# Recognition of FliT by a two-helix minibinder

The surface that the binder covered on the flagellar protein FliT from *Marinococcus* was almost entirely helical, with leucine, isoleucine and tryptophan side chains lying among acidic and basic ones. The 66-residue minibinder met it with two helices joined by a loop.

Target sequence: MSVVRKLYVTTRELYEKVAQPMPVNEQPRDEYIESVDLFLQARDQQLKGLPPVEKWTEAERQLGEETIKMNRYIDGRLASWKQVIQEELQGSRQKRRHMGKYEQSGATASAYFFDSKN

Starting binder sequence: MSKKEEKKIILITYNLEFASKLIKDAKRIEELAKKNGGLSKAERKLLRRIVIEALKFAEFAEKYFS

In each round, a script applied one or more swaps to the running best. All structures and outcomes described here were predicted by a model, and none was checked by experiment.

## Round 1

With p.Leu11Glu in helix 1 and p.Tyr64Phe in helix 2, computed binding went up, and the pair entered the running best. Leu11 had rested against target Ile68, whereas Glu11 formed a salt bridge with target Arg72. Phe64 kept the tyrosine's packing on target Trp56, Gly64, Glu65 and Ile68, and lay against Arg61 instead of hydrogen-bonding to its backbone. Binder Tyr14 gained a hydrogen bond to target Asp75, while binder Arg49 lost one to the backbone of target Leu40. Neither swap could be credited alone.

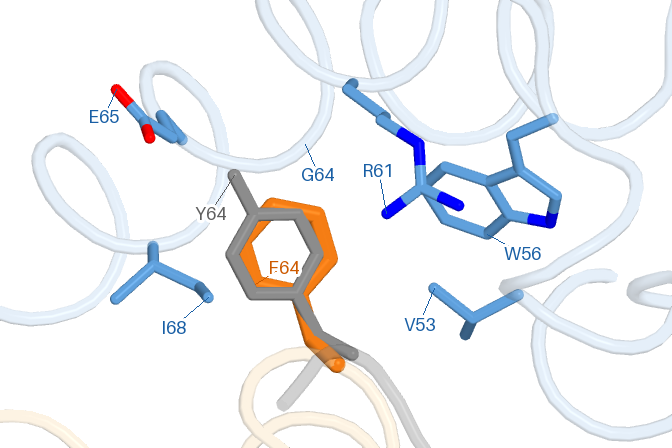
The p.Tyr64Phe swap, with the old side chain gray, the new one orange, and target residues including Trp56, Arg61 and Ile68 blue. Dashes in these pictures mark polar contacts in a single prediction; the description keeps to bonds found in a majority of the models.

## Round 2

The swaps p.Glu11Ala and p.Phe64Tyr ranked lower and were dropped. Alanine could not sustain the bridge to target Arg72, and binder Tyr14 lost its hydrogen bond to target Asp75. The restored tyrosine bonded to the backbone of target Arg61 again, which apparently did not compensate.

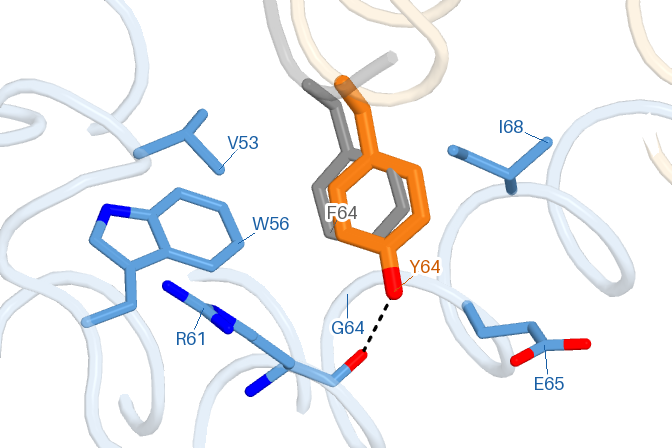
The p.Phe64Tyr swap beside target Trp56, Arg61, Glu65 and Ile68.

## Round 3

Combining p.Glu11Arg with the loop swap p.Leu39Phe made the design far less likely to bind, by the model. Glu11 had paired with target Arg72, and Leu39 had leaned on target Leu89. The variant could not be placed reliably, so repulsion between the arginines was only a possible cause, as was crowding by the phenylalanine. Both swaps were discarded.

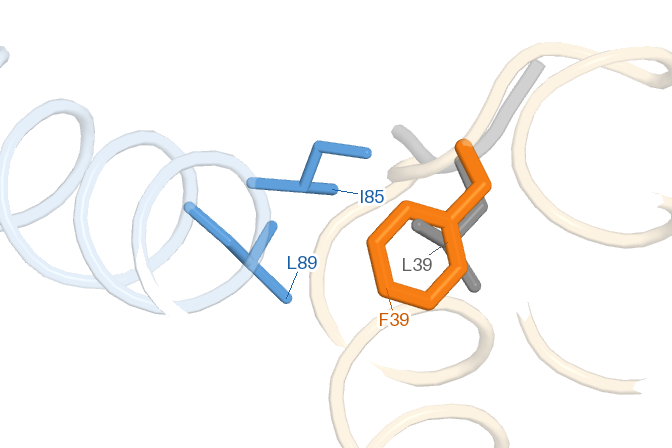
The p.Leu39Phe swap near target Ile85 and Leu89.

## Round 4

The loop swap p.Ser40Thr left the ranking essentially unchanged and was not adopted. Threonine preserved the hydroxyl group and the hydrogen bond to target Asp30. Its added packing against target Glu26 and Asp30 brought no evident benefit.

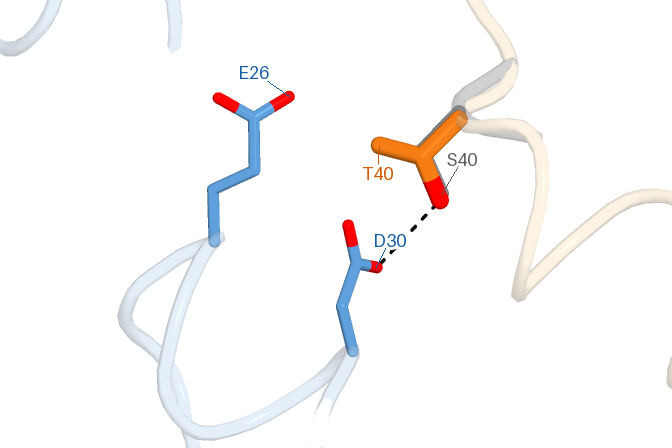
The p.Ser40Thr swap with target Glu26 and Asp30.

## Round 5

Computed binding went down sharply with p.Phe60Lys, which was rejected. From helix 2, Phe60 had reached into a hydrophobic patch formed by target Leu7, Leu47, Leu50, Trp56 and Ile68. The lysine variant yielded no dependable arrangement of the complex. Burying a charge is costly, and this patch probably offered nothing to replace the water around a lysine.

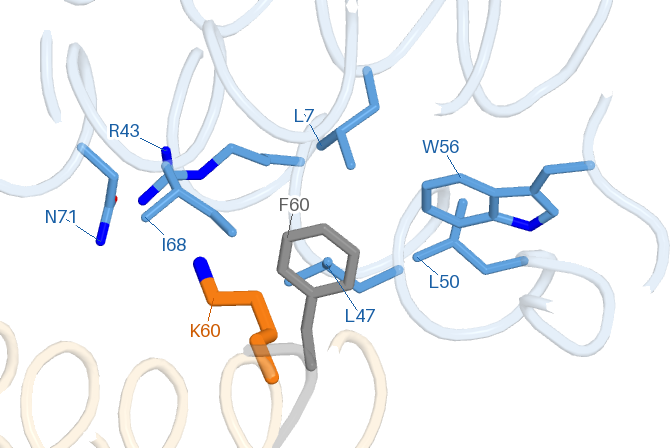
The p.Phe60Lys swap among target Leu7, Leu47, Leu50, Trp56 and Ile68.

## Round 6

The design carrying p.Asp25Ala in helix 1 ranked lower, so aspartate stayed. Alanine still touched target Lys82 but could not reproduce the salt bridge to it, suggesting that the charge contributed something beyond simple packing.

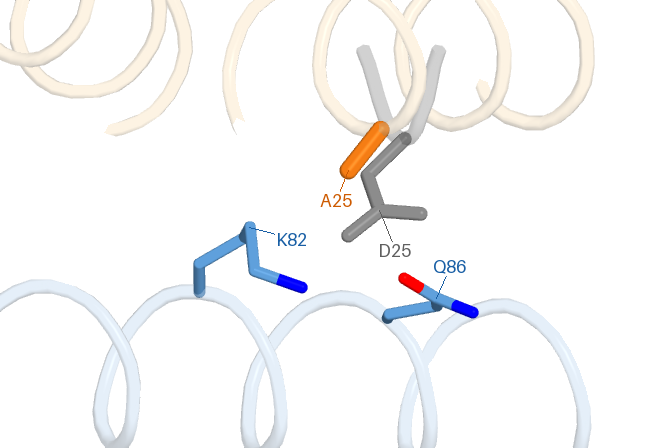
The p.Asp25Ala swap beside target Lys82 and Gln86.

## Round 7

Shortening an acid in helix 2 by p.Glu53Asp gave a design that ranked higher and became the running best. Both acids lay against target Leu40 and bridged to Arg43. Elsewhere, binder Arg49 gained packing on target Gln41, and binder Phe60 lost touch with target Leu7. The shorter chain may have held the same bridge with less loss of flexibility, though the contacts did not settle this.

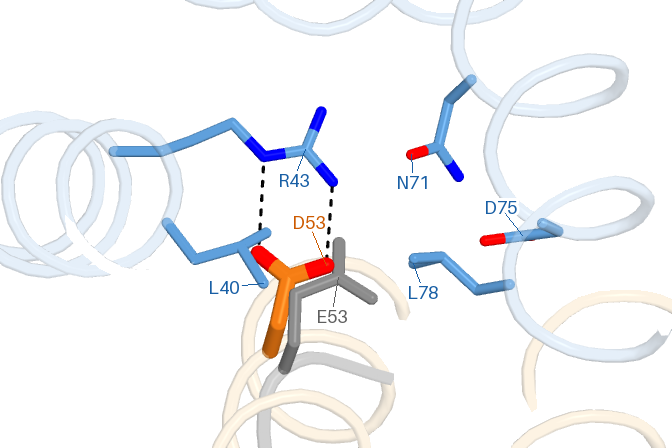
The p.Glu53Asp swap with target Leu40, Arg43 and Asp75.

## Round 8

Together, p.Leu47Glu and p.Phe65Asp in helix 2 ranked far lower and were set aside. Glu47 replaced the leucine's packing on target Lys82 with a salt bridge, but binder Asp25 lost its own bridge to that lysine. Asp65 gave up the phenylalanine's contact with target Ile68, and the bridge from binder Lys7 to target Glu65 also disappeared. Despite new contacts from binder Leu22 and Leu46, exchanging nonpolar surface for charge seemed costly at one or both sites.

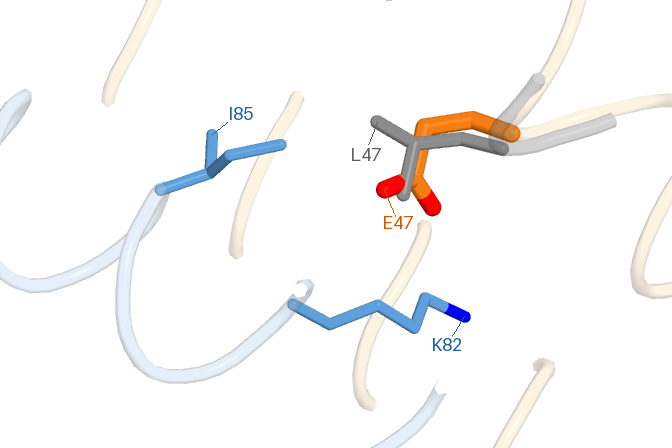
The p.Leu47Glu swap next to target Lys82 and Ile85.

## Round 9

After p.Tyr14Thr in helix 1 and p.Phe64Ile in helix 2, computed binding went down steeply, and neither was kept. Thr14 still touched target Arg72 but lost the tyrosine's packing and hydrogen bond with Asp75. Ile64 retained target Trp56 and Gly64 and made a backbone hydrogen bond to Arg61, yet no longer reached Glu65 or Ile68. Binder Lys7 also lost its bridge to target Glu65. The smaller, branched side chains probably covered too little surface, although their shares of the loss were unknown.

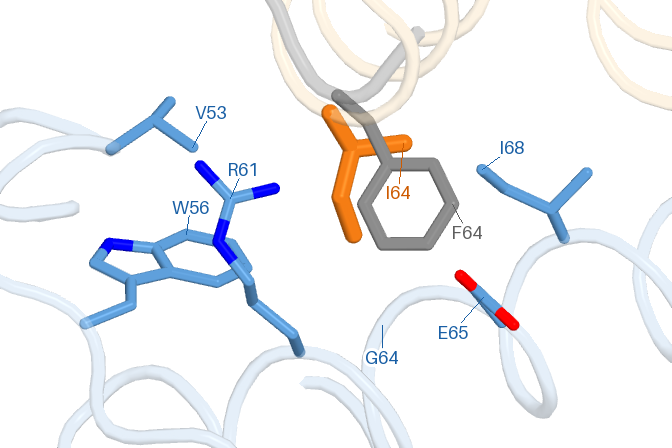
The p.Phe64Ile swap among target Trp56, Gly64, Glu65 and Ile68.

## Round 10

By the model, p.Ile29Ser in helix 1 made binding far less likely, so isoleucine remained. It had lain against target Lys82 and Gln86, while serine offered a hydrogen bond to Gln86 without that packing. Long polar side chains have hydrocarbon stems, and covering these appeared to matter more than adding a polar bond.

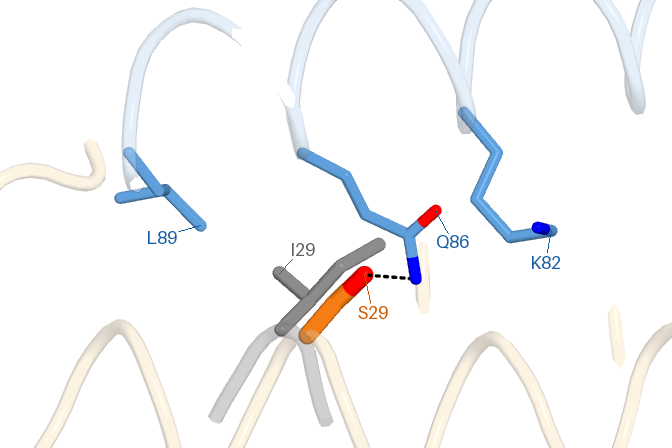
The p.Ile29Ser swap with target Lys82, Gln86 and Leu89.

## Round 11

The helix 1 pair p.Asn15Gln and p.Asn36Leu ranked lower and was dropped. Either amide at position 15 only grazed target Asn71 and Asp75. Leu36 lost the asparagine's hydrogen bond to the backbone of target Leu89 and merely brushed Leu89 and Gln94. That bond was a plausible cause, but the swaps were not tested separately.

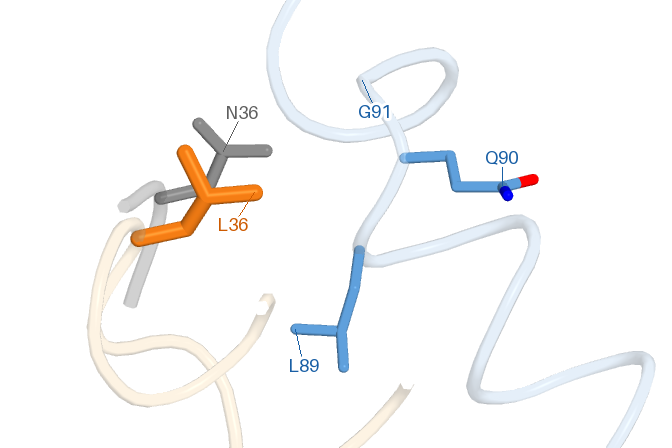
The p.Asn36Leu swap near target Leu89, Gln90 and Gly91.

## Round 12

Computed binding went down with p.Glu11Ile and p.Leu47Phe, leaving the running best unchanged. Phe47 kept the leucine's contact with target Lys82 and added Ile85. Ile11, however, only skimmed target Ile68, and both the bridge to target Arg72 and the bond from binder Tyr14 to target Asp75 vanished. As in round 2, these polar contacts disappeared together, suggesting that Glu11 helped to position Tyr14.

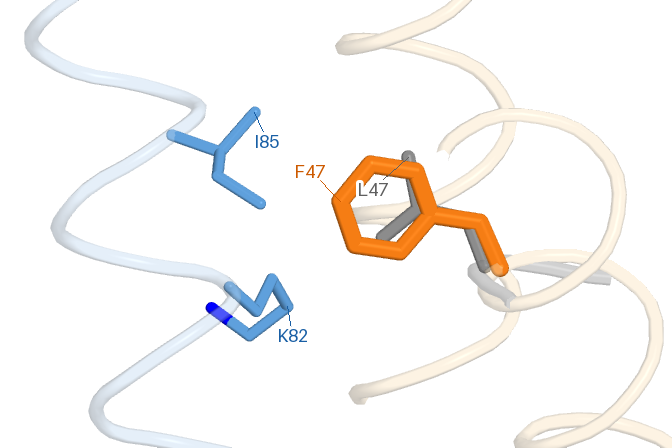
The p.Leu47Phe swap beside target Lys82 and Ile85.

## Round 13

The swap p.Ala33Tyr, late in helix 1, ranked lower and was not retained. Alanine had made glancing contact with target Leu89, and the much larger tyrosine found no lasting partner. The added bulk bought no interface there, though the contacts did not reveal why it hurt.

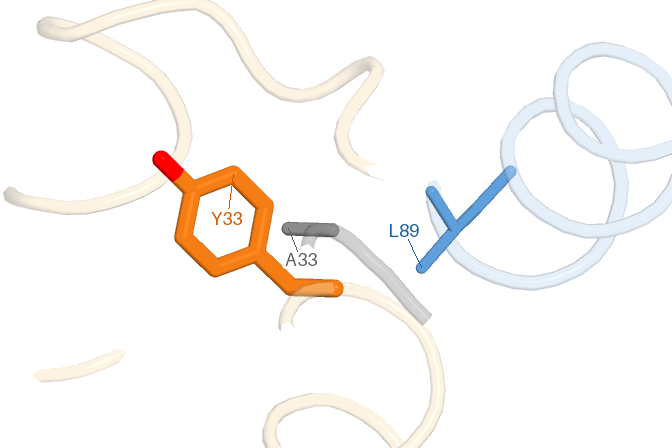
The p.Ala33Tyr swap with target Leu89.

## Round 14

In the loop, p.Gly37Asn lowered computed binding and was discarded. Glycine had lightly touched target Leu89, whereas asparagine made no persistent contact, although binder Glu43 gained a bridge to target Arg93. Glycine allows backbone angles that most residues resist, so the cost may have arisen within the turn.

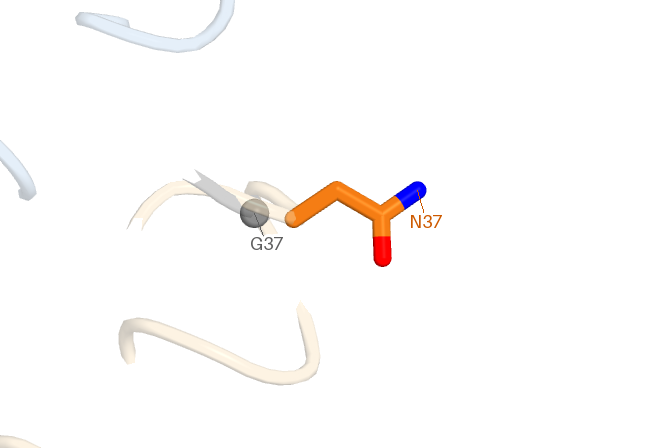
The p.Gly37Asn swap, with no target residue near enough to be drawn.

## Round 15

The swap p.Gly37Tyr ranked lower than the running best, and glycine stayed. The ring did not engage the target, and the faint contact with target Leu89 was lost. Setbacks with both a small amide and a large aromatic were consistent with a loop shape that favored glycine.

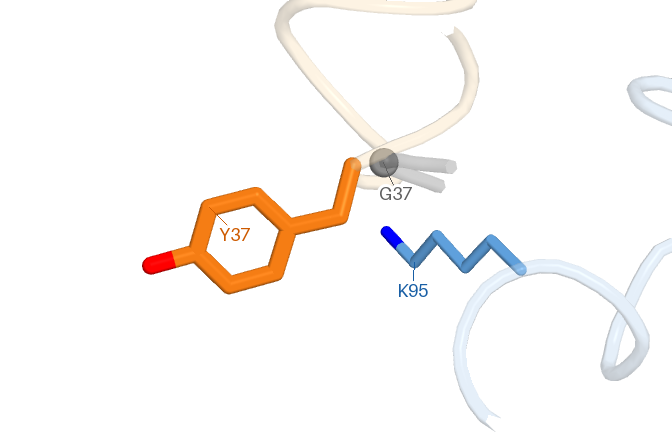
The p.Gly37Tyr swap near target Lys95.

## Round 16

With p.Phe18Tyr in helix 1, computed binding held about level, and the swap was not carried forward. Phe18 had covered target Asp75 and Ala79. Tyrosine stayed on Asp75 and hydrogen-bonded to its backbone, but left Ala79. Binder Lys35 gained a backbone hydrogen bond to target Arg96, while binder Lys7 lost its bridge to target Glu65, so gains and losses may have cancelled.

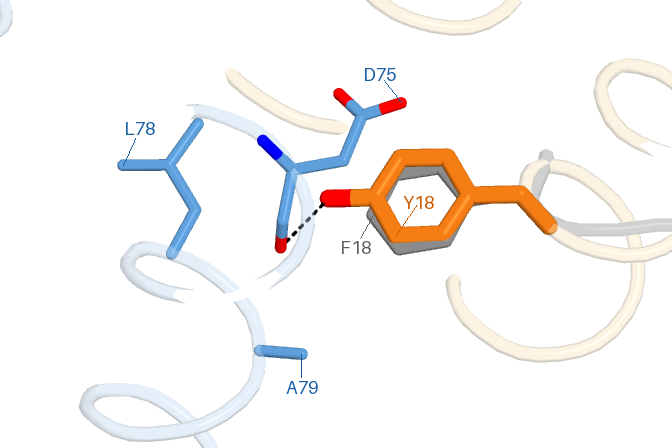
The p.Phe18Tyr swap beside target Asp75, Leu78 and Ala79.

## Round 17

Removing a helix 2 side chain by p.Lys56Gly made binding more likely, by the model, and gave a new running best. Lysine had packed against target Asp44 and formed a salt bridge with it, but also sat near target Lys48. Glycine only brushed target Leu47. Relief of repulsion between the lysines may have outweighed both the lost bridge and glycine's usual cost in a helix.

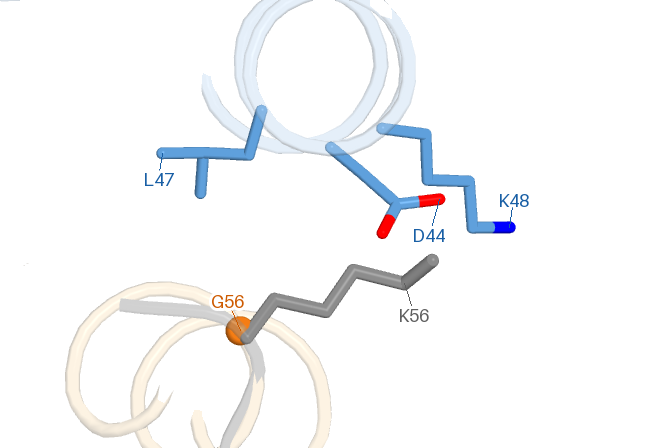
The p.Lys56Gly swap with target Asp44, Leu47 and Lys48.

## Round 18

The reversal p.Asp53Glu ranked lower, so aspartate was retained. Both acids contacted target Leu40 and Arg43, and each had an acidic target neighbor: Asp75 for aspartate, Asp44 for glutamate. Glutamate packed against Asp44 and bonded to its backbone, while binder Lys45 lost packing on target Asp37. Reaching toward Asp44 may have been the costlier repulsion, in keeping with round 7.

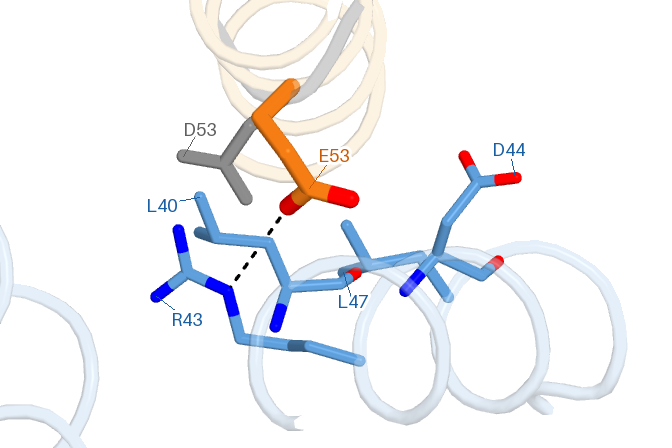
The p.Asp53Glu swap among target Leu40, Arg43, Asp44 and Leu47.

## Round 19

Computed binding went up with p.Ala26Val in helix 1, and the swap was kept. Neither alanine nor valine made sustained contact with the target, but binder Leu47 gained packing on target Ile85. The effect was presumably indirect, perhaps through a snugger fit between the binder's helices.

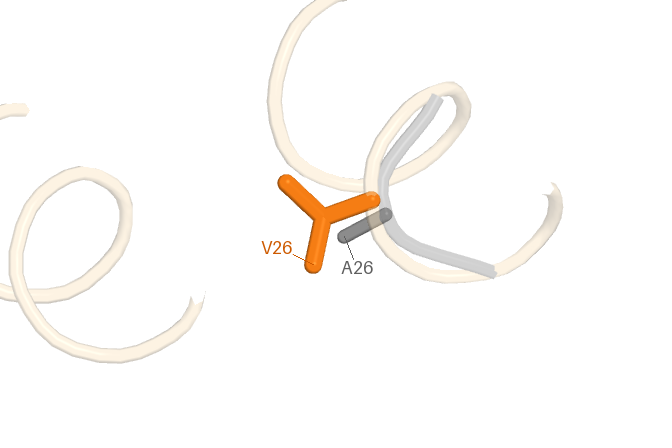
The p.Ala26Val swap, with no target residue close enough to appear.

## The resulting design

The best design overall carried p.Leu11Glu, p.Ala26Val, p.Glu53Asp, p.Lys56Gly and p.Tyr64Phe. It ranked far higher than the start, and its interface was predicted with confidence.

Final binder sequence: MSKKEEKKIIEITYNLEFASKLIKDVKRIEELAKKNGGLSKAERKLLRRIVIDALGFAEFAEKFFS

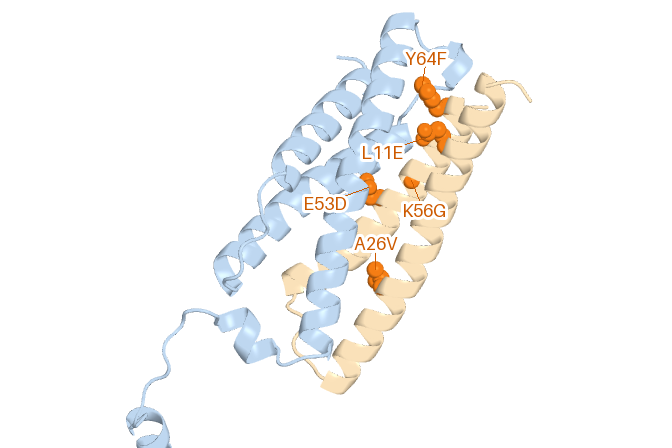
The whole final complex, with the target pale blue, the binder pale orange and the side chains changed from the start shown as orange spheres.

## What the predictions favored against FliT

The predictions favored aromatic side chains at binder positions 57, 60, 64 and 65, over the patch around target Leu47, Trp56 and Ile68. They also favored nonpolar packing from binder Ile29 and Leu47 around target Lys82. Single swaps supported this most clearly for Phe60 and Ile29.

Around these contacts, the preferred design matched the target's charges: binder Glu11, Asp25 and Asp53 paired with target Arg72, Lys82 and Arg43, respectively, while binder Lys45 and Arg49 met target Asp37. Binder Tyr14 hydrogen-bonded to target Asp75. Within the binder, the model preferred the shorter acid at 53, valine at 26 and glycine at 37 and 56, and it tolerated tyrosine at 18 and threonine at 40.

The changes to avoid, by these predictions, were charged or small polar residues in place of hydrophobic anchors, loss of the acid at 25 and probably at 11, and added bulk at 33 or 37. A new hydrogen bond or salt bridge was no assurance of better computed binding, especially when it displaced nonpolar packing.